The target is a toxin from Enterobacterales: MYKLSELADEDIYNIASYTIRHFGVTQAKLYHENLAKVFELLAKNPELGAECNWICSDIRRFQYKKHGIYYITLSNDILISRVLHQSIDIDVQDFPEHE

The starting binder is an antibody Fv: VH: QVQLVQSGAEVKKPGASVKVSCKASGYTFTDYGMNWVRQAPGQGLEWMGWINPGSGRTDYAQKVQGRVTMTADTSTSTAYMDLRSLRSDDTAVYYCARELYSRDSRLTMVWGQGTTVTVSS VL: DIVMTQTPLSLSVTPGQPASISCKSSQSYFYVFEKNNLYWYLQKPGQPPQLLIYEVSNRASGVPDRFSGSGSGTDFTLKISRVEAEDVGIYYCMQKFFTRKTFGQGTKVEIK

Folding the sequences together gives this model.
């Protein structure tokens, strides 16, 4: 299973808004359906994403089209922390902490 | 330990503005969204809005749209809620709150202690 | 706008007996990334709210297993299998859509 952080929810909302403005509702829906399938794939196979040792030891990154999917492995799930455009500068400040 | 510490009680007249602060500690401030929720005396909870502290992007409840501004100061790890053109029905306790996931995949919420704002003539 | 309706608004329960609270949404949200966007909070007297249940049926960290949530579509239920004195307070359901949130009006639970 996967869970979304509030920041990931916002990231996804913004991607939808951008895609609707530039490519229409049909393309936005298709992108979101495919993105959800990628999240399920990562939940089943958490190792598919590369470790991000330059951010935090617990964070992994998976490239999907023009976006990086950043996530943390939990005991039974993954937490999708961010979905960021590939050209965005990355800092440890951009990722939710976990306990 | 994650903590949210809010500013003290305020008494205001109708037409004034109030700015409530929420100082975050125990985590990276920009990694989590911040919610603002209020509760009028004897009433239920009312979501006011949300801010991404890193980007400054906000989402406001329709009822307060146009009167509220939520901001974040990353240098002090402090979120702010500024409510203008106060009315008596803005009298409430104002809370900041954020999500927290534990390593065992369980969600909890961290709330500030609340800030009482009283609007009276 | 979404309206969340709770029933009953007030509930008096004998200690050790079960309690049940209903929450009905004016609209069903489908959100392909989150299956169920319904949450339950408890606000004890003089305290901020605390999360009890997230995503319809998952207990939040530190919440006893006597609390359970169920439901789908527009109809949701919180159950307390054995009410204890520490369970008194006001219970709220809340529906989430991305970053937006809507609370129900609350259900006050008291001990007889």
């Amino acid at each position: 299973m996967y869970k979304l952080s509030e920041l990931a929810d916002e990231d996804i909302y913004n991607i939808a808004s951008y895609t609707i403005r530039h490519f229409g509702v049909t393309q936005a829906k298709l992108y979101h359906e495919n993105l959800a399938k990628v999240f399920e794939l990562l939940a089943k196979n958490p190792e598919l994403g590369a470790e991000c040792n330059w951010i935090c030891s617990d964070i992994r990154r998976f490239q999907y089209k023009k976006h990086g999917i950043y996530y943390i492995t939990l005991s039974n799930d993954i937490l999708i922390s961010r979905v960021l455009h590939q050209s965005i500068d990355i800092d440890v400040q951009d990722f939710p902490e976990h306990e | 330990q994650v903590q949210l510490v809010q500013s003290g009680a305020e008494v205001k007249k109708p037409g004034a503005s109030v700015k409530v602060s929420c100082k975050a500690s125990g985590y990276t401030f920009t990694d989590y969204g911040m919610n603002w929720v209020r509760q009028a005396p004897g009433q239920g909870l009312e979501w006011m809005g949300w801010i991404n502290p890193g980007s400054g992007r906000t989402d406001y409840a329709q009822k307060v749209q146009g009167r509220v501004t939520m901001t974040a100061d990353t240098s002090t790890s402090t979120a702010y809620m500024d409510l203008r053109s106060l009315r008596s029905d803005d009298t409430a306790v104002y809370y900041c709150a954020r999500e927290l996931y534990s390593r065992d995949s369980r969600l909890t919420m961290v709330w500030g202690q609340g800030t009482t704002v009283t609007v009276s003539s | 706008d979404i309206v969340m309706t709770q029933t009953p608004l007030s509930l008096s329960v004998t200690p050790g007996q079960p309690a049940s609270i209903s929450c009905k949404s004016s609209q069903s949200y489908f959100y392909v990334f989150e299956k169920n966007n319904l949450y339950w909070y408890l606000q004890k007297p003089g305290q901020p709210p605390q999360l009890l249940i997230y995503e319809v049926s998952n207990r939040a960290s530190g919440v006893p297993d006597r609390f359970s949530g169920s439901g789908s579509g527009t109809d949701f239920t919180l159950k307390i299998s054995r009410v204890e004195a520490e369970d008194v307070g006001i219970y709220y359901c809340m529906q989430k859509f991305f970053t937006r949130k809507t609370f129900g009006q609350g259900t006050k639970v008291e001990i007889k």

Binder residues are marked HC (heavy chain) or LC (light chain) and numbered sequentially along each chain. Every structure and binding effect described here is computed, with nothing measured.

The site centres on an acidic target helix carrying Glu6, Asp9 and Glu10. On one side, LC Phe33 lies against a hydrophobic target patch that includes Leu4, Ile12, Leu35 and Phe39. Elsewhere, the heavy-chain loops meet the target's C-terminal tail and its loop around Ser75.

Trial 1. Suppose HC tyrosine 27 to asparagine and HC arginine 57 to isoleucine are present. Is this a poorer binder?

Prediction: Yes, much poorer. In the starting design, HC Arg57 forms a salt bridge with target Glu10 and a hydrogen bond with target Asn14, neither of which isoleucine can supply. HC Tyr27 only grazes the tail. The variant cannot be placed reliably, and either substitution could be responsible.

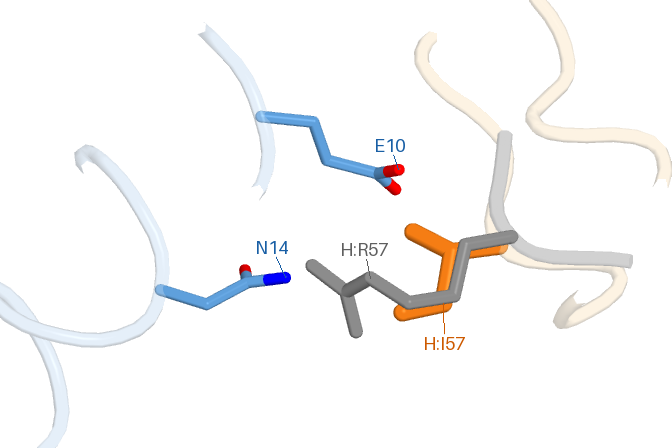
HC arginine 57 to isoleucine, overlaid on the earlier pose near target Glu10 and Asn14, with the old side chain gray, the new one orange and target residues blue. Only one of the repeated predictions is pictured each time, with dashes for its possible hydrogen bonds; the discussion ignores those that don't recur across predictions.

Trial 2. Do HC tyrosine 32 to aspartate and HC arginine 57 to threonine leave binding intact?

Prediction: No, they impair it severely. HC Tyr32 rests against target Pro96 and Glu97, so aspartate would bring negative charge to an acidic tail just as the HC Arg57 salt bridge disappears. With no dependable model of the complex, that explanation remains an inference.

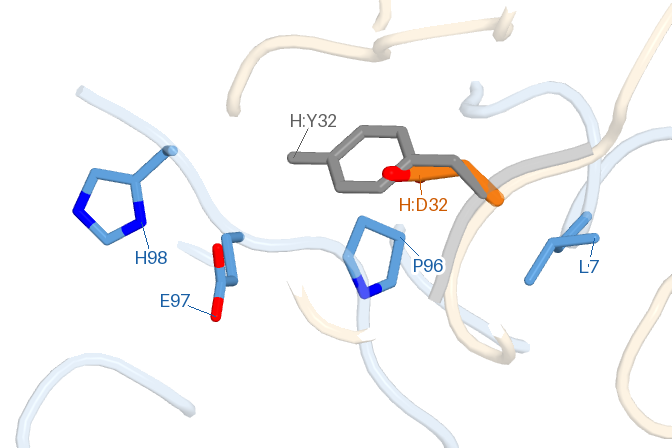
HC tyrosine 32 to aspartate, overlaid on the earlier pose near target Pro96, Glu97 and His98.

Trial 3. With HC aspartate 31 to phenylalanine and LC glutamate 55 to tyrosine, does the variant bind less or more avidly than the incumbent?

Prediction: Far less avidly. The substitutions remove side chains that hydrogen-bond to the backbone of target Phe95 and pair with target Lys3. Two bulky rings may also be hard to accommodate, though their placement is uncertain.

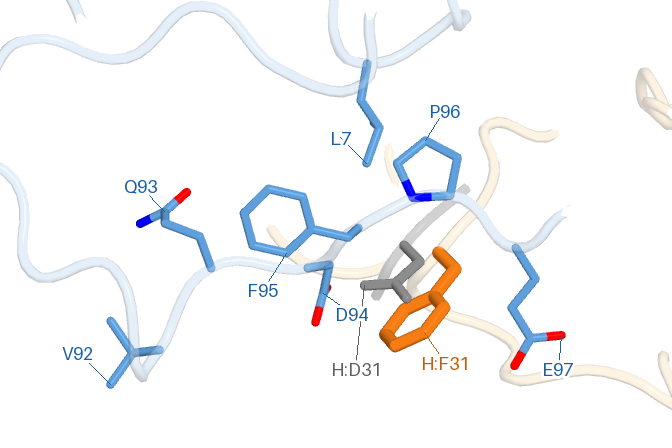
HC aspartate 31 to phenylalanine beside target Phe95, Pro96 and Glu97.

Trial 4. Are HC threonine 30 to histidine and HC arginine 103 to threonine neutral for binding?

Prediction: No, they are highly detrimental. HC Arg103, in CDR-H3, pairs with target Asp58 and lies against target His98 and Glu99, while HC Thr30 bonds to the target's Gln93 backbone. Threonine probably lacks arginine's reach, but no convincing bound arrangement emerges to confirm this.

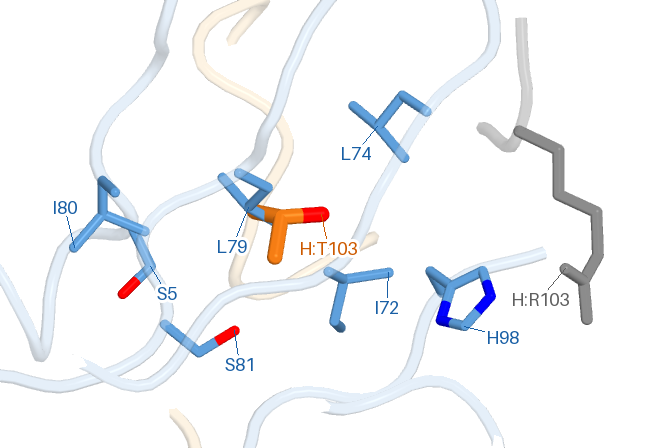
HC arginine 103 to threonine, overlaid on the earlier pose near target Leu74, Leu79 and His98.

Trial 5. Would a variant with HC aspartate 31 to serine outcompete the incumbent?

Prediction: Yes, plausibly, and it becomes the incumbent. This CDR-H1 aspartate touches target Phe95 and Pro96 but sits close to the negative charge of target Glu97. Serine only brushes the tail, and HC Arg98 gains a salt bridge with target Glu99. Relief from repulsion seems to outweigh the lost contacts.

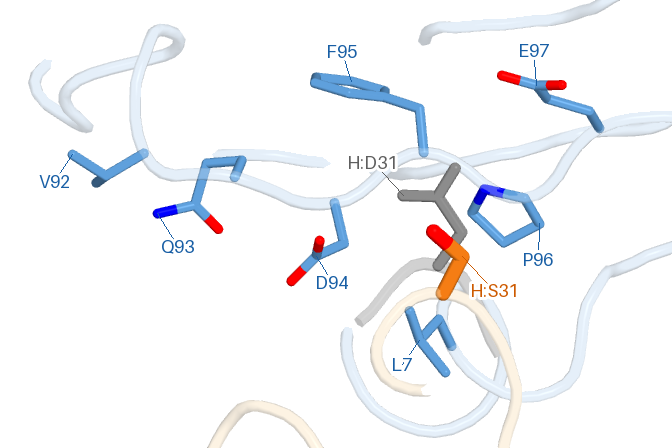
HC aspartate 31 to serine beside target Asp94, Phe95, Pro96 and Glu97.

Trial 6. Suppose the binder carries LC glutamate 55 to aspartate and LC phenylalanine 98 to methionine. Does it bind more poorly?

Prediction: No, about as well as before, and the incumbent stays. LC Asp55 forms a salt bridge with target Lys3, which the incumbent's glutamate hardly reaches. Methionine keeps the ring's contacts with target Asp9 and Tyr13 but loses Ile12. The effects may cancel, or both may be small.

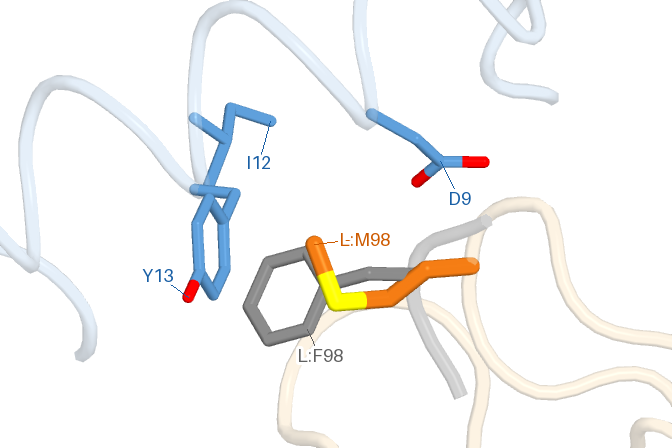
LC phenylalanine 98 to methionine beside target Asp9, Ile12 and Tyr13.

Trial 7. Does binding hold up under HC asparagine 52 to tryptophan and HC serine 105 to lysine?

Prediction: No, it suffers badly. Tryptophan trades a hydrogen bond to target Glu10 for packing against target Glu6, Leu7 and Pro96. Lysine finds no stable partner, giving up serine's bonds to target Lys3, Asn76 and Asp77. The binder shifts, perhaps to make room for the larger side chains.

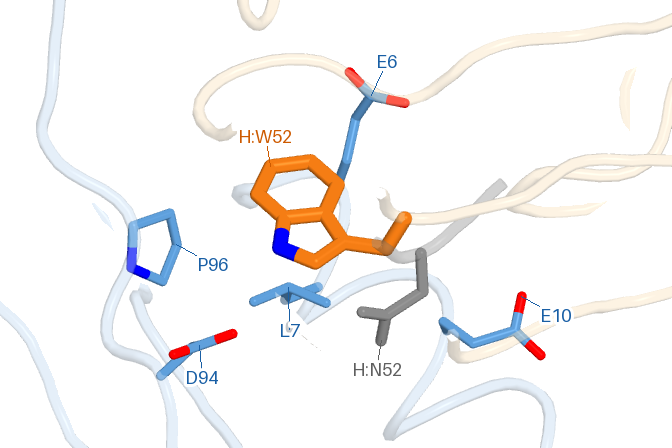
HC asparagine 52 to tryptophan beside target Glu6, Leu7, Glu10 and Pro96.

Trial 8. Is binding less or more avid with HC tyrosine 101 to methionine and LC tyrosine 31 to tryptophan?

Prediction: Less avid. Methionine still touches target Leu79, but the hydrogen bonds to the target backbone at Leu4 and Glu99 disappear. Tryptophan adds packing around target Lys29 and His32, apparently too little to compensate.

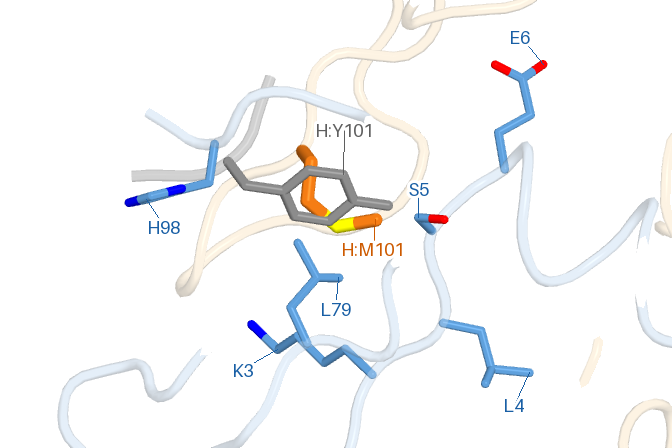
HC tyrosine 101 to methionine beside target Leu4, Ser5 and Leu79.

Trial 9. Is HC serine 105 to glycine a neutral change?

Prediction: No, it is detrimental. Serine nestles against target Leu74 and hydrogen-bonds to target Asp77 and the Asn76 backbone. Glycine scarcely meets this loop, suggesting that the small hydroxyl side chain is useful in this design.

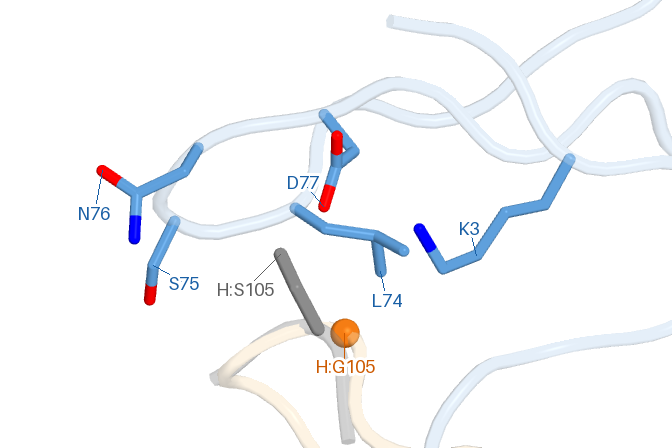
HC serine 105 to glycine beside target Leu74, Asn76 and Asp77.

Trial 10. Would HC glutamate 99 to aspartate with HC aspartate 104 to threonine beat the incumbent?

Prediction: No, it would plausibly lose by a wide margin. HC Glu99 lies against target Glu6 despite their like charges, and HC Asp104 only skims target Ser75. The variant has no trustworthy pose, and those contacts do not explain so large a loss.

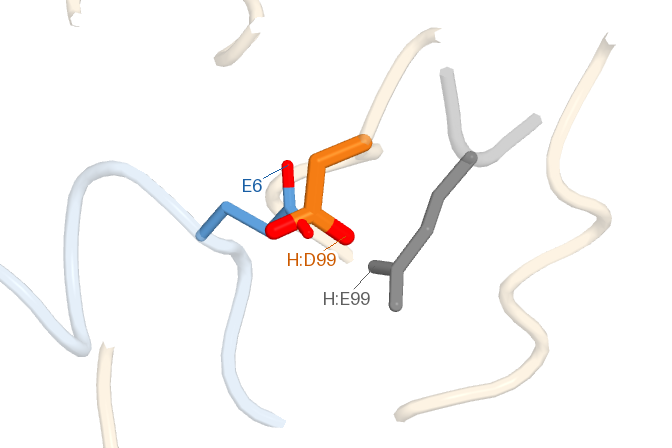
HC glutamate 99 to aspartate, overlaid on the earlier pose near target Glu6.

Trial 11. Suppose HC serine 31 to aspartate comes with HC arginine 103 to tyrosine. Is the result a poorer binder?

Prediction: Yes, far poorer. Aspartate returns negative charge to a position beside the acidic tail, and tyrosine replaces an arginine that hydrogen-bonds to target His98. Both could contribute, but the modelled complex is too uncertain to show new contacts.

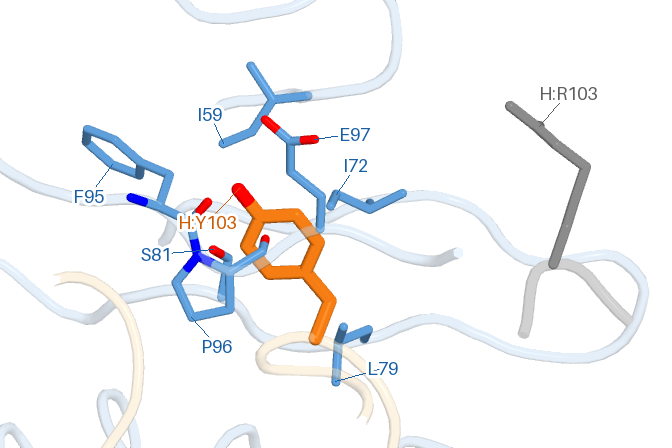
HC arginine 103 to tyrosine, overlaid on the earlier pose near target Leu79, Phe95 and Pro96.

Trial 12. Do HC arginine 57 to asparagine and HC leucine 100 to serine preserve binding?

Prediction: Yes, and they improve it, so both are carried forward. Asparagine replaces the salt bridge to target Glu10 with a hydrogen bond. Serine hydrogen-bonds to target Glu99, where leucine offers only packing. Compact polar groups appear to suit these acidic partners, though neither substitution can be credited alone.

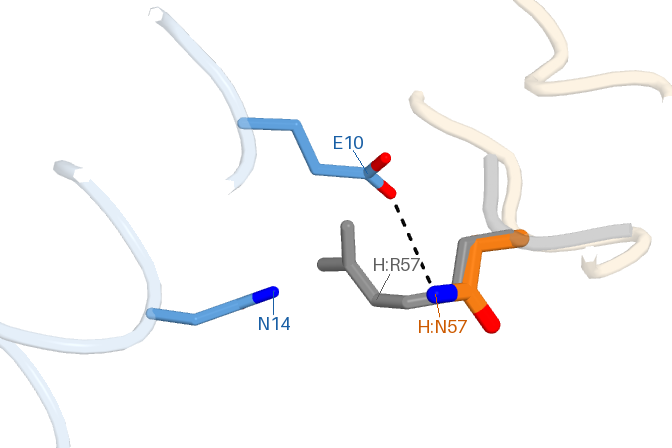
HC arginine 57 to asparagine beside target Glu10 and Asn14.

Trial 13. Does HC glutamate 99 to aspartate, by itself, make binding less or more avid?

Prediction: Much less avid. Aspartate keeps the charge but is one carbon shorter, and the binder no longer settles into a credible position. Glutamate's length may matter for packing against target Glu6 or for shaping CDR-H3. This substitution could account for trial 10 on its own.

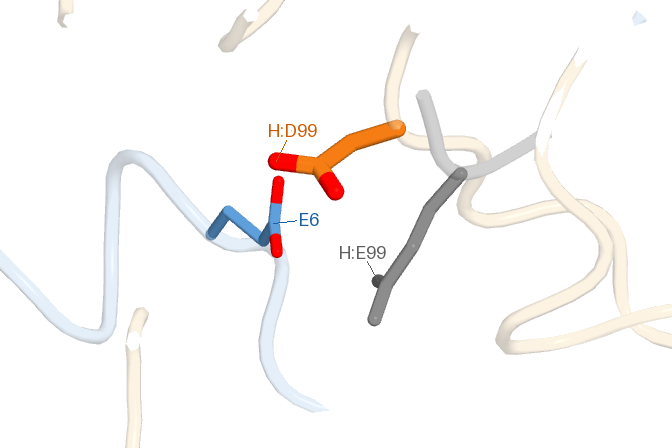
HC glutamate 99 to aspartate, superimposed on the earlier pose beside target Glu6.

Trial 14. Is the pairing of HC arginine 103 to tyrosine and HC serine 105 to tyrosine neutral?

Prediction: No, it weakens binding. HC Tyr103 keeps a backbone hydrogen bond with target Ser75 but loses the packing against target His98. HC Tyr105 makes no lasting contact in place of serine's bonds to target Asn76 and Asp77.

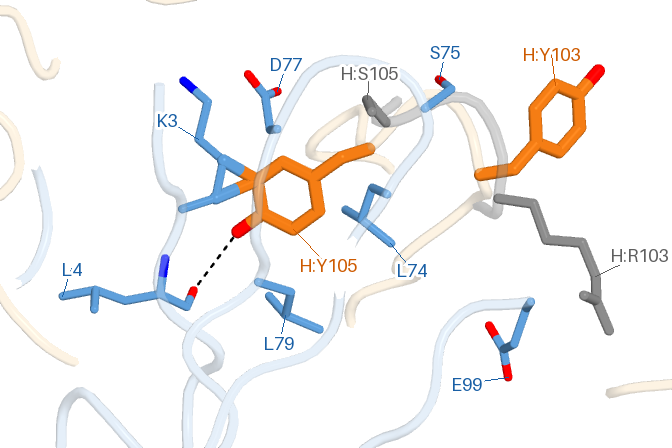
HC arginine 103 to tyrosine and HC serine 105 to tyrosine beside target Leu74, Ser75 and Asp77.

Trial 15. Would a variant with HC serine 31 to glycine and HC serine 105 to tyrosine outcompete the incumbent?

Prediction: No, it would plausibly lose. HC position 31 touches the target only lightly either way. Tyrosine reaches target Leu74 but lacks serine's hydrogen bonds, and nearby HC Arg103 loses a backbone bond with target Ser75, making this loop the likelier source of trouble.

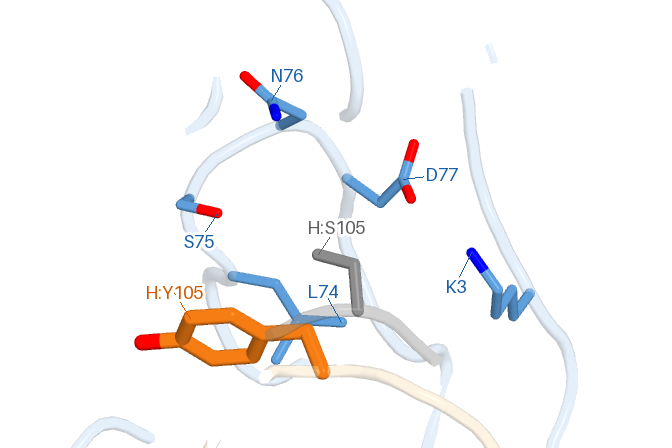
HC serine 105 to tyrosine beside target Leu74, Ser75, Asn76 and Asp77.

Trial 16. Suppose HC tyrosine 32 to asparagine and HC asparagine 35 to arginine are introduced. Does the binder get worse?

Prediction: No, it gets better and becomes the incumbent. Arginine turns a hydrogen bond with target Glu6 into a salt bridge. HC Asn32 gives up tyrosine's contacts with target Pro96 and Glu97, while HC Thr28 picks up the latter. The new charge pair may drive the gain, but it is not tested alone.

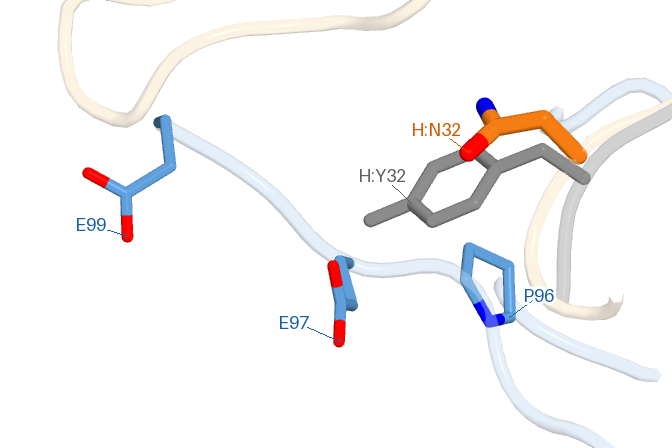
HC tyrosine 32 to asparagine beside target Pro96, Glu97 and Glu99.

Trial 17. Do HC asparagine 32 to tyrosine and HC serine 105 to glycine leave binding intact?

Prediction: Yes, they improve it, and both are kept. The restored tyrosine bonds to the backbone of target Glu97 as HC Thr28 lets go, and HC Tyr101 regains its backbone bond with target Glu99. Glycine again sheds serine's loop contacts. Since that substitution hurts in trial 9, the tyrosine may outweigh it, or glycine may cost less in this setting.

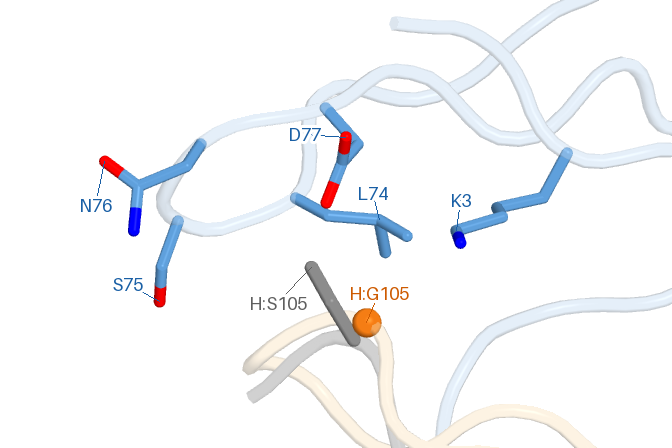
HC serine 105 to glycine near target Lys3, Leu74 and Asp77.

The trial 17 design is the best overall and is predicted to bind far better than the start. It differs by HC Ser31, Arg35, Asn57, Ser100 and Gly105: VH: QVQLVQSGAEVKKPGASVKVSCKASGYTFTSYGMRWVRQAPGQGLEWMGWINPGSGNTDYAQKVQGRVTMTADTSTSTAYMDLRSLRSDDTAVYYCARESYSRDGRLTMVWGQGTTVTVSS VL: DIVMTQTPLSLSVTPGQPASISCKSSQSYFYVFEKNNLYWYLQKPGQPPQLLIYEVSNRASGVPDRFSGSGSGTDFTLKISRVEAEDVGIYYCMQKFFTRKTFGQGTKVEIK

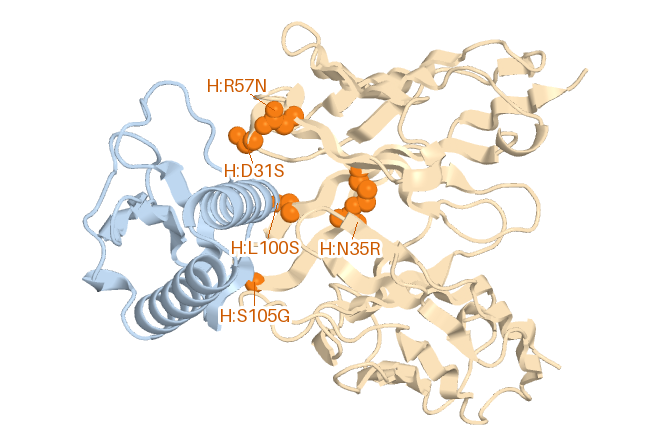
The whole final complex, with the target pale blue, the binder pale orange and side chains that differ from the start as orange spheres.

What does this target want from a binder? The predictions favor positive and polar partners along its acidic helix: HC Arg35 and LC Lys101 for target Glu6, LC Lys96 for target Asp9, and HC Asn52 and Asn57 for target Glu10. The aromatic rings of HC Trp50, LC Phe33 and LC Phe98 supply packing, although methionine appears tolerable at the last of these.

Along the target's tail, the favored design combines small, uncharged side chains at HC 31 and 100 with tyrosines at HC 32 and 101 and arginines at HC 98 and 103.

The predictions argue against aspartate at HC 31 and against shortening HC Glu99, however awkward its charge looks. Every variant that replaces HC Arg103 or puts a bulky residue at HC 105 also fares worse, though each carries a second substitution.